Q: A phenylalanine, set in a loop between a proline and an aspartate, marks this site on bacterial large ribosomal subunit protein bL21.

The target is: MYAVIKTGGKQYRVKEGDVLKIEQLPFDIGHVIDFTEILMIINGDKTTFGTPFIAKASVKAEVIAQGRHKKIKIIKFRRRKHHMKHMGHRQNFTEIKITAIA

The starting antibody Fv is: VH: QVQLQQSGSEMARPGASVKLPCKASGDTFTKHAIHWVKQRHGHGPEWIGNIFPSNDGINYAEKFKNKVTLTVDRSSRTVYMHLSRLTSEDSAVYYCTRSHKDRGLYYWGQGTSLTVSS VL: DILMTQTPLSLPVSLGDQASISCRSSQNLLFNNKSNLLEWYLQRPGQSPKLLIYKASNRVSGVPDRFSGSGSGTDFTLKISRVEAEDLGIYYCFQPTQFPLTFGGGTKLEIK

Predicted structure:
């Protein structure tokens, strides 16, 4: 069984037991989040769609980490000089484990 | 019983740096963010940032990003706030604080009073 | 950043009066169409802030029932039904919904 959840302006397809990094939320490690903005549920051949959210559906997830992604290199060219500049950039995330879909 | 222990007062000269401790006791240290709050005399509190001791999750308010560095010593259960290039604007009381479950910032240190003067 | 605006700035009262403090946020604090993540704190002179209300309306254990929080979305109210001397101080609203976390400017509850 899969669900599509909406959080932080993004959508995630999840199943029970999944571990994923999402747009950061300000919760402590061990906090259980009850996602109620569920766009769809896929159970075998049956797909249920929300309008926009499925009533009484929820996805529970436990926060397992709070951190930043590893640095990504951003190469910036200055038009006049073609100057290469290496810049570090890190995005914040919340890592969650899906514990239930109902 | 959760307690957050801070130093009572600190004095520094302009241009110096200071490192303020927040020592946690009681329950599981690593699961909860330690938040830092600045409060100048006669002003409201300002959230500075937080640190998750278990995995180096660190967030700063933009205003403090180049002033503050948060670190943790897990063996001593202590979070440190490093303030650099001190000015008189850094004179304030600094609180560390922590949540209780999903209820807001329930545990507060007593605050460290920092005075920056020549 | 979510701006938190409190009114009034100062609220003079007599003991036993009802008091009402307003907080407005620049963005909706309703998390996931379920919970309004708005907190109220009291700071008495010379003390650390003390959490009174979380999720807009839930009293923390040990907070007297004369304190009640209400509101949703962007508009929130803290009411004190019968002000006692221990209730005097500065009240702050606070949003924990997105970084940076932000406080309101405060409302000073004081004796007329």
């Amino acid at each position: 069984m899969y669900a599509v959840i909406k959080t932080g302006g993004k959508q995630y397809r999840v199943k029970e037991g999944d571990v994923l990094k999402i747009e950061q939320l300000p919760f402590d490690i061990g906090h259980v989040i009850d996602f109620t903005e569920i766009l769809m549920i896929i159970n075998g051949d049956k797909t249920t769609f929300g309008t926009p959210f499925i009533a009484k559906a929820s996805v529970k997830a436990e926060v397992i980490a709070q951190g930043r992604h590893k640095k990504i290199k951003i190469i910036k060219f200055r038009r006049r000089k073609h100057h290469m500049k290496h810049m570090g950039h890190r995005q914040n995330f919340t890592e969650i484990k899906i514990t239930a879909i109902a | 019983q959760v307690q957050l222990q801070q130093s009572g007062s600190e004095m520094a000269r302009p241009g110096a740096s200071v490192k303020l401790p927040c020592k946690a006791s009681g329950d599981t240290f690593t699961k909860h963010a330690i938040h830092w709050v600045k409060q100048r005399h006669g002003h409201g509190p300002e959230w500075i940032g937080n640190i998750f001791p278990s995995n180096d999750g660190i967030n700063y308010a933009e205003k403090f990003k180049n002033k503050v560095t948060l670190t943790v010593d897990r063996s001593s259960r202590t979070v440190y706030m490093h303030l650099s290039r001190l000015t008189s604007e850094d004179s304030a009381v600094y609180y560390c604080t922590r949540s209780h479950k999903d209820r807001g910032l329930y545990y507060w240190g007593q605050g460290t009073s920092l005075t920056v003067s020549s | 950043d979510i701006l938190m605006t409190q009114t009034p700035l100062s609220l003079p009262v007599s003991l036993g009066d009802q008091a009402s403090i307003s907080c407005r946020s620049s963005q909706n604090l309703l998390f996931n169409n379920k919970s309004n993540l708005l907190e109220w704190y009291l700071q008495r002179p010379g003390q650390s802030p003390k959490l009174l209300i979380y999720k807009a309306s839930n009293r923390v254990s040990g907070v007297p029932d004369r304190f009640s929080g209400s509101g949703s979305g962007t508009d929130f109210t803290l009411k004190i039904s019968r002000v006692e001397a221990e209730d005097l101080g500065i009240y702050y609203c606070f949003q924990p919904t997105q970084f940076p976390l932000t406080f309101g400017g405060g409302t000073k509850l004081e004796i007329k």

How do they meet?

A: Numbering each chain sequentially, that residue is target Phe27, contacted by heavy-chain Phe52 and light-chain Phe31 and Leu37. The heavy chain also hydrogen-bonds to target Asp28. Every structure and binding outcome here is computed, not measured.

Q: What do heavy-chain K31Q and light-chain F31L do?

A: Predicted affinity is essentially unchanged, so neither is kept. In CDR-H1, glutamine loses the backbone hydrogen bond to target Ile29. In CDR-L1, leucine retains target Phe27 but loses Leu25 and Ile33. New contacts, including heavy-chain Asp56 pairing with target Arg90, may compensate.

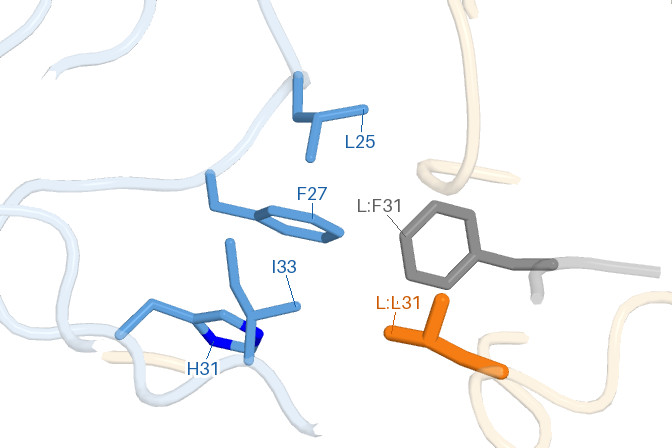
Light-chain F31L near target Leu25, Phe27 and Ile33, with the old side chain gray, the new orange and the target blue. These views use one predicted model apiece and draw its polar contacts as dashes; the discussion ignores those that don't recur across predictions.

Q: And heavy-chain S54L with light-chain F31S and F99S?

A: They give a predicted loss, with no reliable binding pose. In the parent sequence, heavy-chain Ser54 only grazes target Ile29, while CDR-L3 Phe99 covers target Gln24 and Pro26. Replacing two aromatic rings with small, polar serines plausibly strips away nonpolar packing.

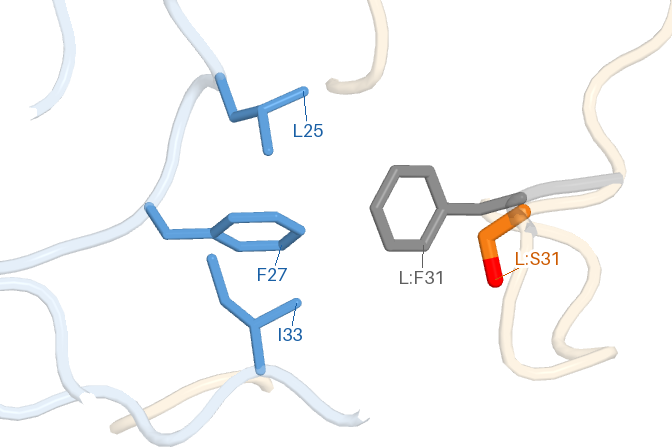
Light-chain F31S, overlaid on the parent pose, near target Leu25, Phe27 and Ile33.

Q: What about heavy-chain N59R with light-chain F31L and F99P?

A: Predicted affinity decreases, and the pose is uncertain. Both light-chain rings go again, along with the CDR-H2 asparagine that hydrogen-bonds to target Asn92. Since F31L appears tolerated earlier, suspicion leans toward the other two.

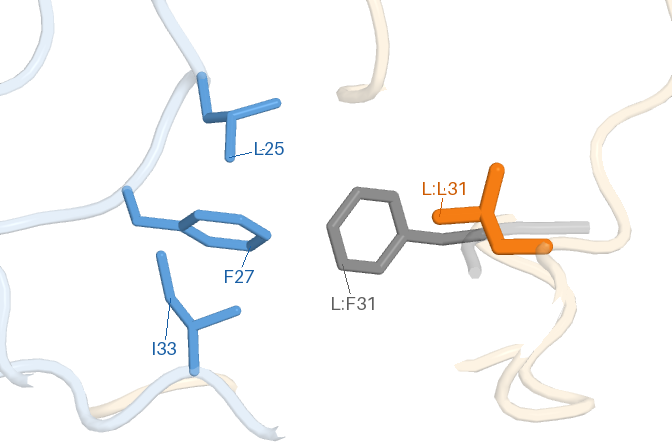
Light-chain F31L, overlaid on the parent pose, near target Leu25, Phe27 and Ile33.

Q: Light-chain Q98Y?

A: It is predicted to be tolerated, without benefit. The CDR-L3 glutamine only brushes target Pro26, and tyrosine finds no lasting partner.

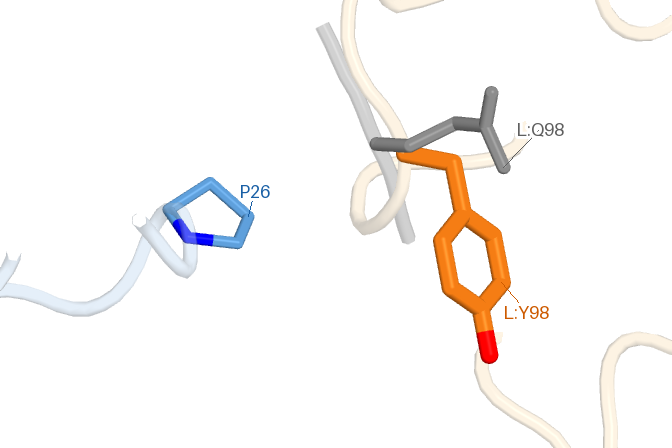
Light-chain Q98Y near target Pro26.

Q: How do heavy-chain F52Y and light-chain N33R fare?

A: They bring a predicted gain and enter the parent sequence. The CDR-H2 tyrosine still lies against target Gln66, and its added hydroxyl allows a hydrogen bond to the target's Phe27 backbone. In CDR-L1, asparagine hardly reaches target Glu37, whereas the longer arginine contacts Glu37 and Phe53 and bonds to the Thr36 backbone, as neighboring light-chain Asn32 now does too. Either mutation could be responsible.

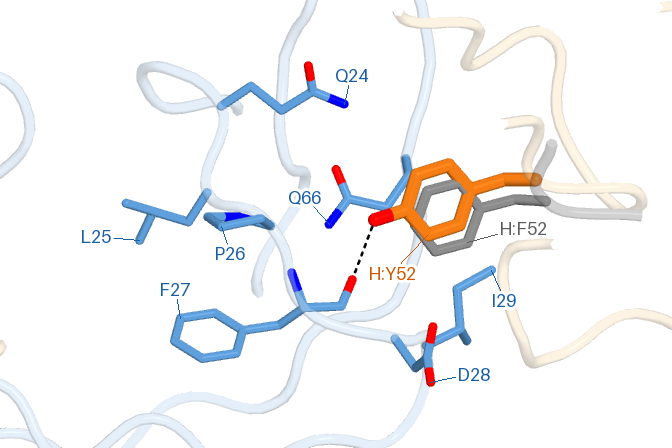
Heavy-chain F52Y near target Phe27, Asp28 and Gln66.

Q: Next, heavy-chain A33V and D102E with light-chain F31N?

A: This step is expected to reduce affinity sharply, and no dependable pose emerges. In the parent, heavy-chain Ala33 bonds through its backbone to target Asp28, and CDR-H3 Asp102 bonds to target His31. Larger residues might disturb these contacts, while asparagine seems ill suited to the hydrophobic patch under light-chain Phe31.

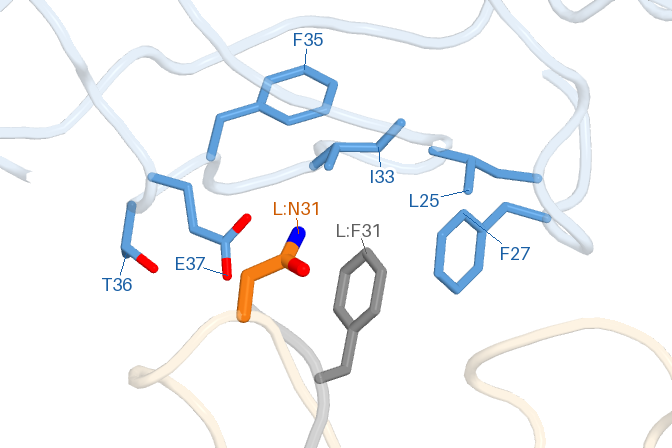
Light-chain F31N near target Leu25, Phe27 and Ile33.

Q: Heavy-chain K31V?

A: Predicted affinity holds steady. The hydrogen bond to target Ile29 joins two backbones, so valine makes it just as lysine does.

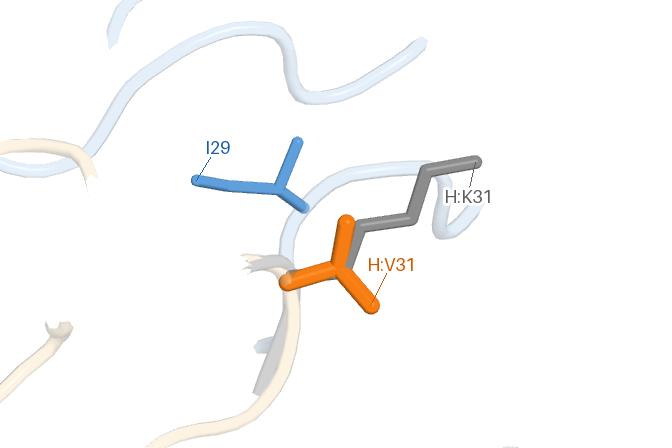
Heavy-chain K31V near target Ile29.

Q: What of heavy-chain H32K and N55H with light-chain P96L?

A: The set is predicted to be neutral and is left behind. Lysine stays against target Asp28 but lacks histidine's hydrogen bond. The new CDR-H2 histidine rests on target Ile29 and Ala65, which asparagine only skims, perhaps balancing that. Light-chain residue 96 remains marginal to target Pro26.

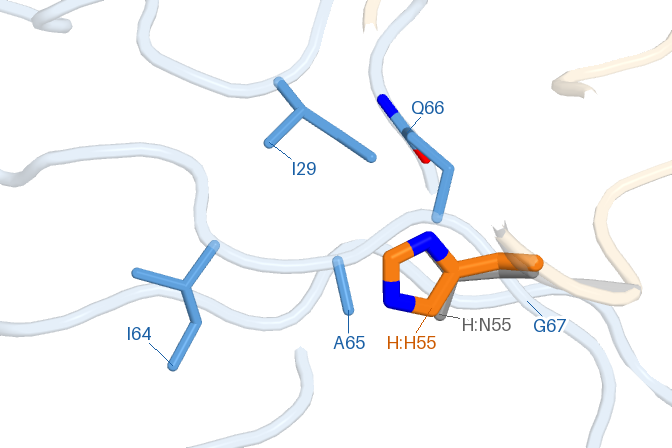
Heavy-chain N55H near target Ile29, Ala65 and Gln66.

Q: And heavy-chain D56N and G57H with light-chain R33K?

A: No real change in affinity is predicted. Heavy-chain residue 56 loses its salt bridge to target Arg90, while histidine, unlike glycine, bonds to target Gln24 and packs against Gln66 and Gly67. The light-chain lysine trades the target Thr36 backbone bond for a salt bridge with Glu37. These exchanges may cancel.

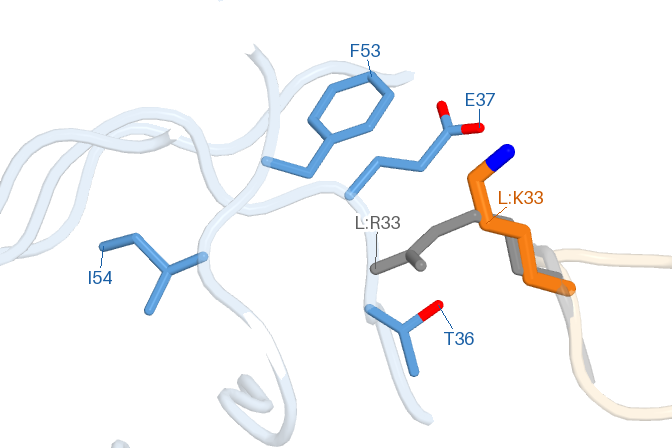
Light-chain R33K near target Thr36, Glu37 and Phe53.

Q: Heavy-chain N55D with light-chain F31L?

A: The pair is predicted to be damaging. Aspartate gains a bond to the target's Gln66 backbone, but leucine again keeps only target Phe27. Light-chain Asn32 also loses a bond to target Thr36, and light-chain Arg33 leaves target Glu37. A loosened CDR-L1 may be the cause, though the added charge could contribute.

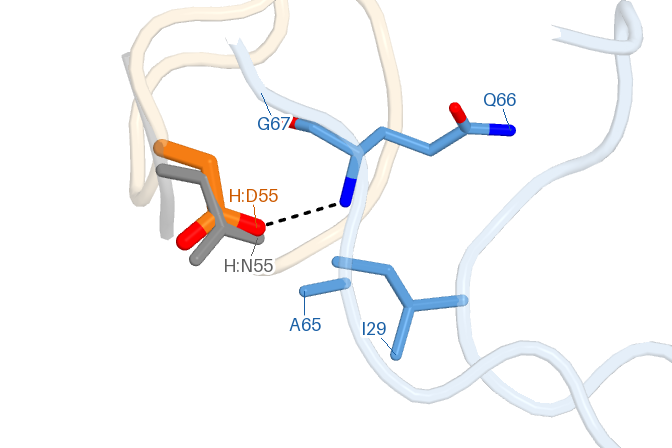
Heavy-chain N55D near target Ala65, Gln66 and Gly67.

Q: What follows from light-chain F31L, N32T and F99L?

A: A large predicted loss follows, without a trustworthy pose. The parent's light-chain Asn32 bonds to the backbone of target Asp34 and Thr36 and contacts Phe35. Threonine may not reproduce that network, and both aromatic contacts are altered at once.

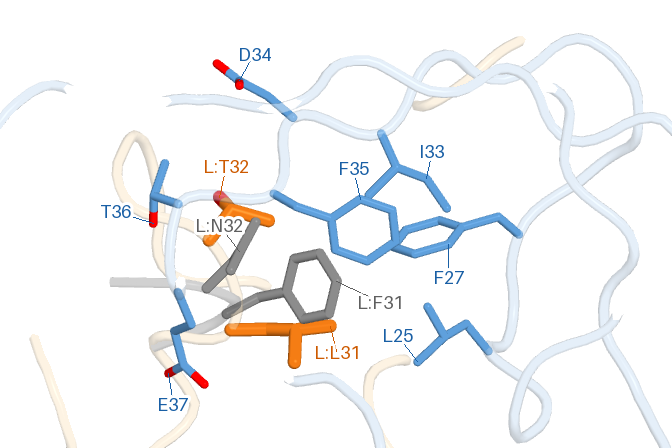
Light-chain N32T and F31L, overlaid on the parent pose, near target Phe27, Asp34, Phe35 and Thr36.

Q: Light-chain T97L?

A: It is expected to enhance affinity and joins the parent sequence. Both threonine and leucine sit in CDR-L3 at the fringe of target Pro26, so the contacts do not explain the gain.

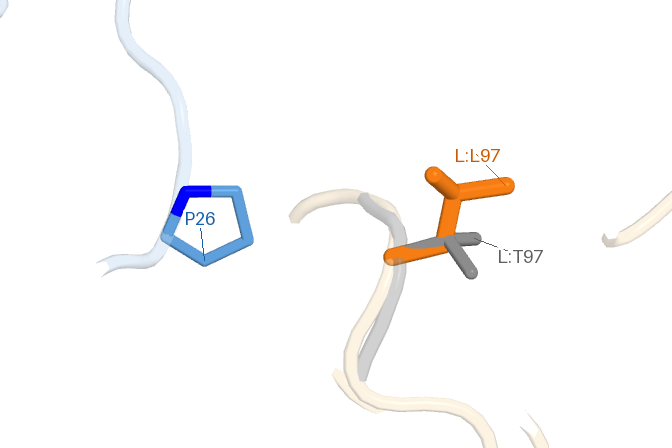
Light-chain T97L near target Pro26.

Q: Heavy-chain H32Y?

A: Predicted affinity barely moves. Like lysine earlier, tyrosine stays against target Asp28 without the hydrogen bond, suggesting that bond is dispensable.

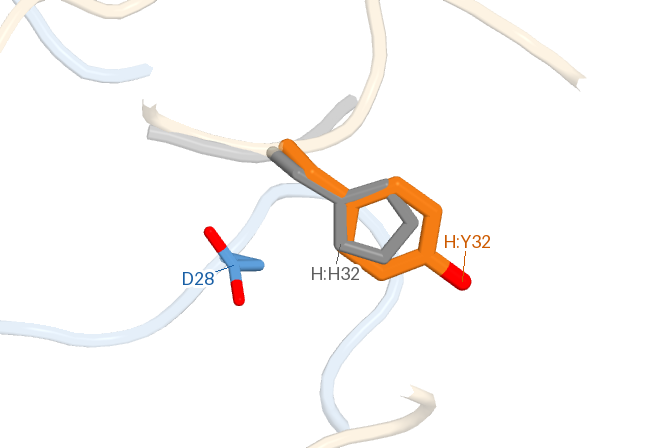
Heavy-chain H32Y near target Asp28.

Q: How about light-chain L97P and L101E?

A: Predicted affinity decreases steeply. Residue 97 remains peripheral, but glutamate at 101 gives up leucine's packing on target Pro26. A charge probably suits that nonpolar ring poorly, and the new proline may also distort CDR-L3.

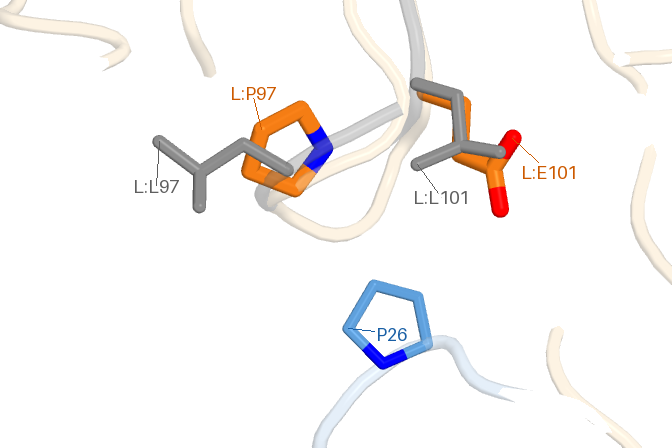
Light-chain L101E and L97P near target Pro26.

Q: And heavy-chain S54H and G57N with light-chain L37Y?

A: Together they are predicted to be advantageous, and all are carried forward. Where serine has little contact, histidine packs against target Ile29, Ala65 and Gln66 and bonds to the Gln66 backbone. Asparagine replaces glycine's backbone bond to target Gln66 with bonds to Gln24, Asn92 and the Gly67 backbone. Heavy-chain Asn55 loses its packing on target Gln66, and the light-chain tyrosine meets target Phe27 as leucine does. The richer CDR-H2 network is a likely explanation, but no mutation is isolated.

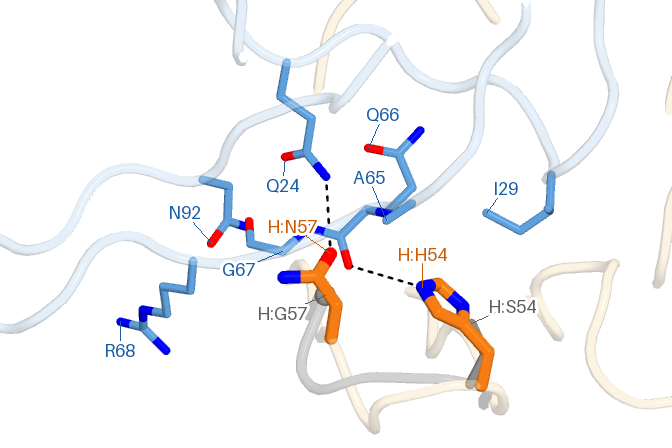
Heavy-chain G57N and S54H near target Gln24, Ile29, Gln66, Gly67 and Asn92.

Q: Heavy-chain S99R?

A: It is predicted to be tolerated but is not kept. Despite its opposite charge, arginine forms no salt bridge with target Asp28. Serine's hydrogen bond to that residue goes, as does packing by heavy-chain His32 and Asp102, so the contacts leave the steady outcome unexplained.

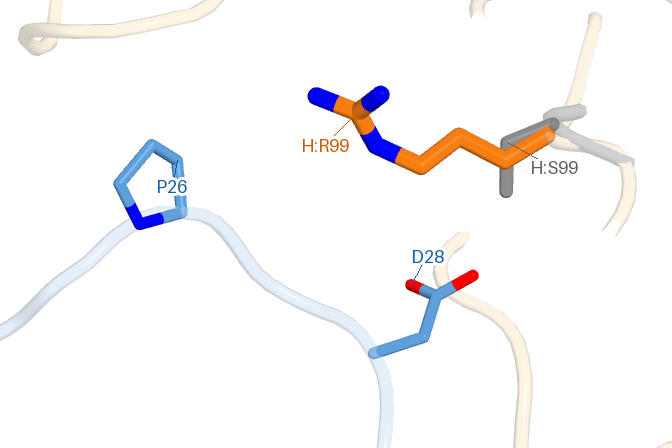
Heavy-chain S99R near target Pro26 and Asp28.

Q: Heavy-chain K31R?

A: Affinity is expected to stay level. Arginine preserves both the backbone bond and the packing with target Ile29.

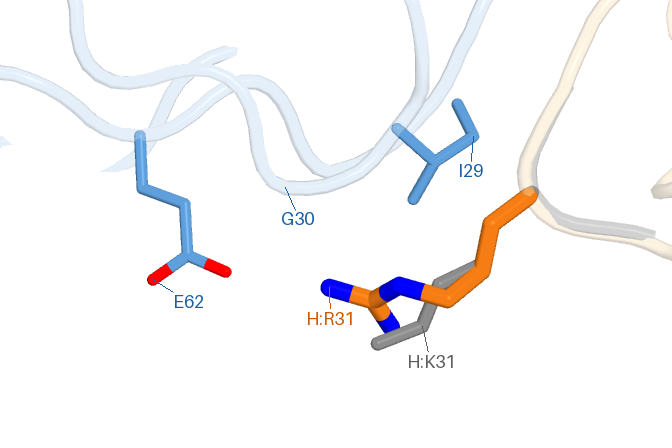
Heavy-chain K31R near target Ile29.

Q: Heavy-chain Y52E?

A: This mutation causes a large predicted loss. Glutamate still touches target Gln66, but loses the Phe27 backbone bond and probably repels nearby Asp28. Heavy-chain Lys31 and Asn57 lose hydrogen bonds too, and new light-chain contacts with target His31 and Phe27 apparently cannot compensate.

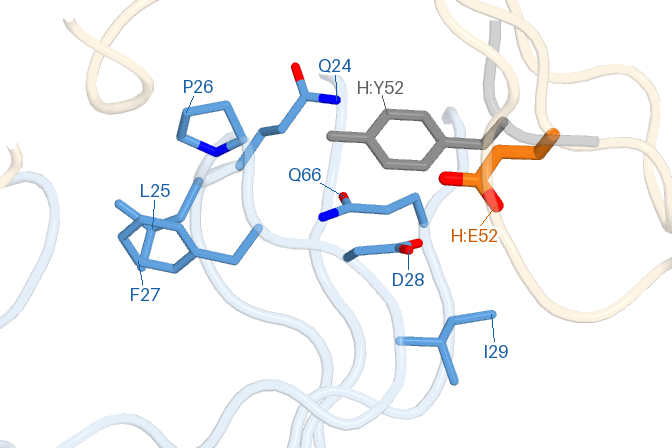
Heavy-chain Y52E near target Phe27, Asp28 and Gln66.

Q: Which design is best overall?

A: The one carrying heavy-chain F52Y, S54H and G57N with light-chain N33R, L37Y and T97L. It shows a large predicted gain over the start, with moderate confidence in the modelled interface.

Its sequence is: VH: QVQLQQSGSEMARPGASVKLPCKASGDTFTKHAIHWVKQRHGHGPEWIGNIYPHNDNINYAEKFKNKVTLTVDRSSRTVYMHLSRLTSEDSAVYYCTRSHKDRGLYYWGQGTSLTVSS VL: DILMTQTPLSLPVSLGDQASISCRSSQNLLFNRKSNYLEWYLQRPGQSPKLLIYKASNRVSGVPDRFSGSGSGTDFTLKISRVEAEDLGIYYCFQPLQFPLTFGGGTKLEIK

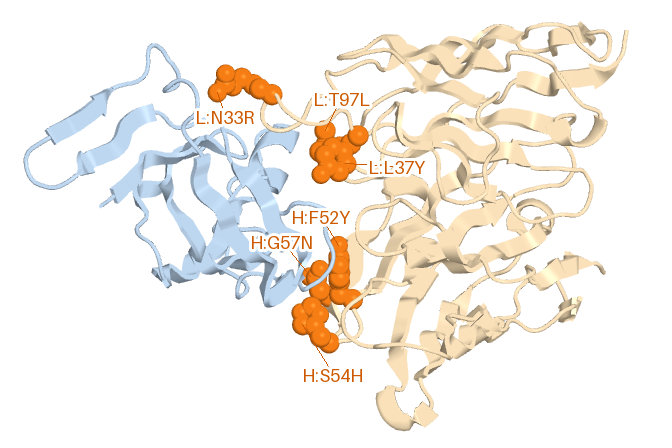
The final complex, with the target pale blue, the binder pale orange and the changed side chains as orange spheres.

Q: What does this target want from a binder?

A: The predictions favor nonpolar cover around target Leu25, Pro26, Phe27 and Ile33, from light-chain Phe31, Tyr37, Phe99 and Leu101. Light-chain Leu97 is favored too, for unclear reasons. On either side, they favor hydrogen bonding, often to the target backbone: heavy-chain Tyr52, His54 and Asn57 toward target Phe27, Gln66, Gly67, Gln24 and Asn92, and light-chain Asn32 and Arg33 toward target Thr36. Heavy-chain positions 31, 32 and 99 appear permissive.

Above all, they argue against glutamate at heavy-chain 52, close to target Asp28. On the weaker evidence of combined mutations, they also disfavor small polar residues at light-chain 31, replacing light-chain Phe99, and a charge at light-chain 101.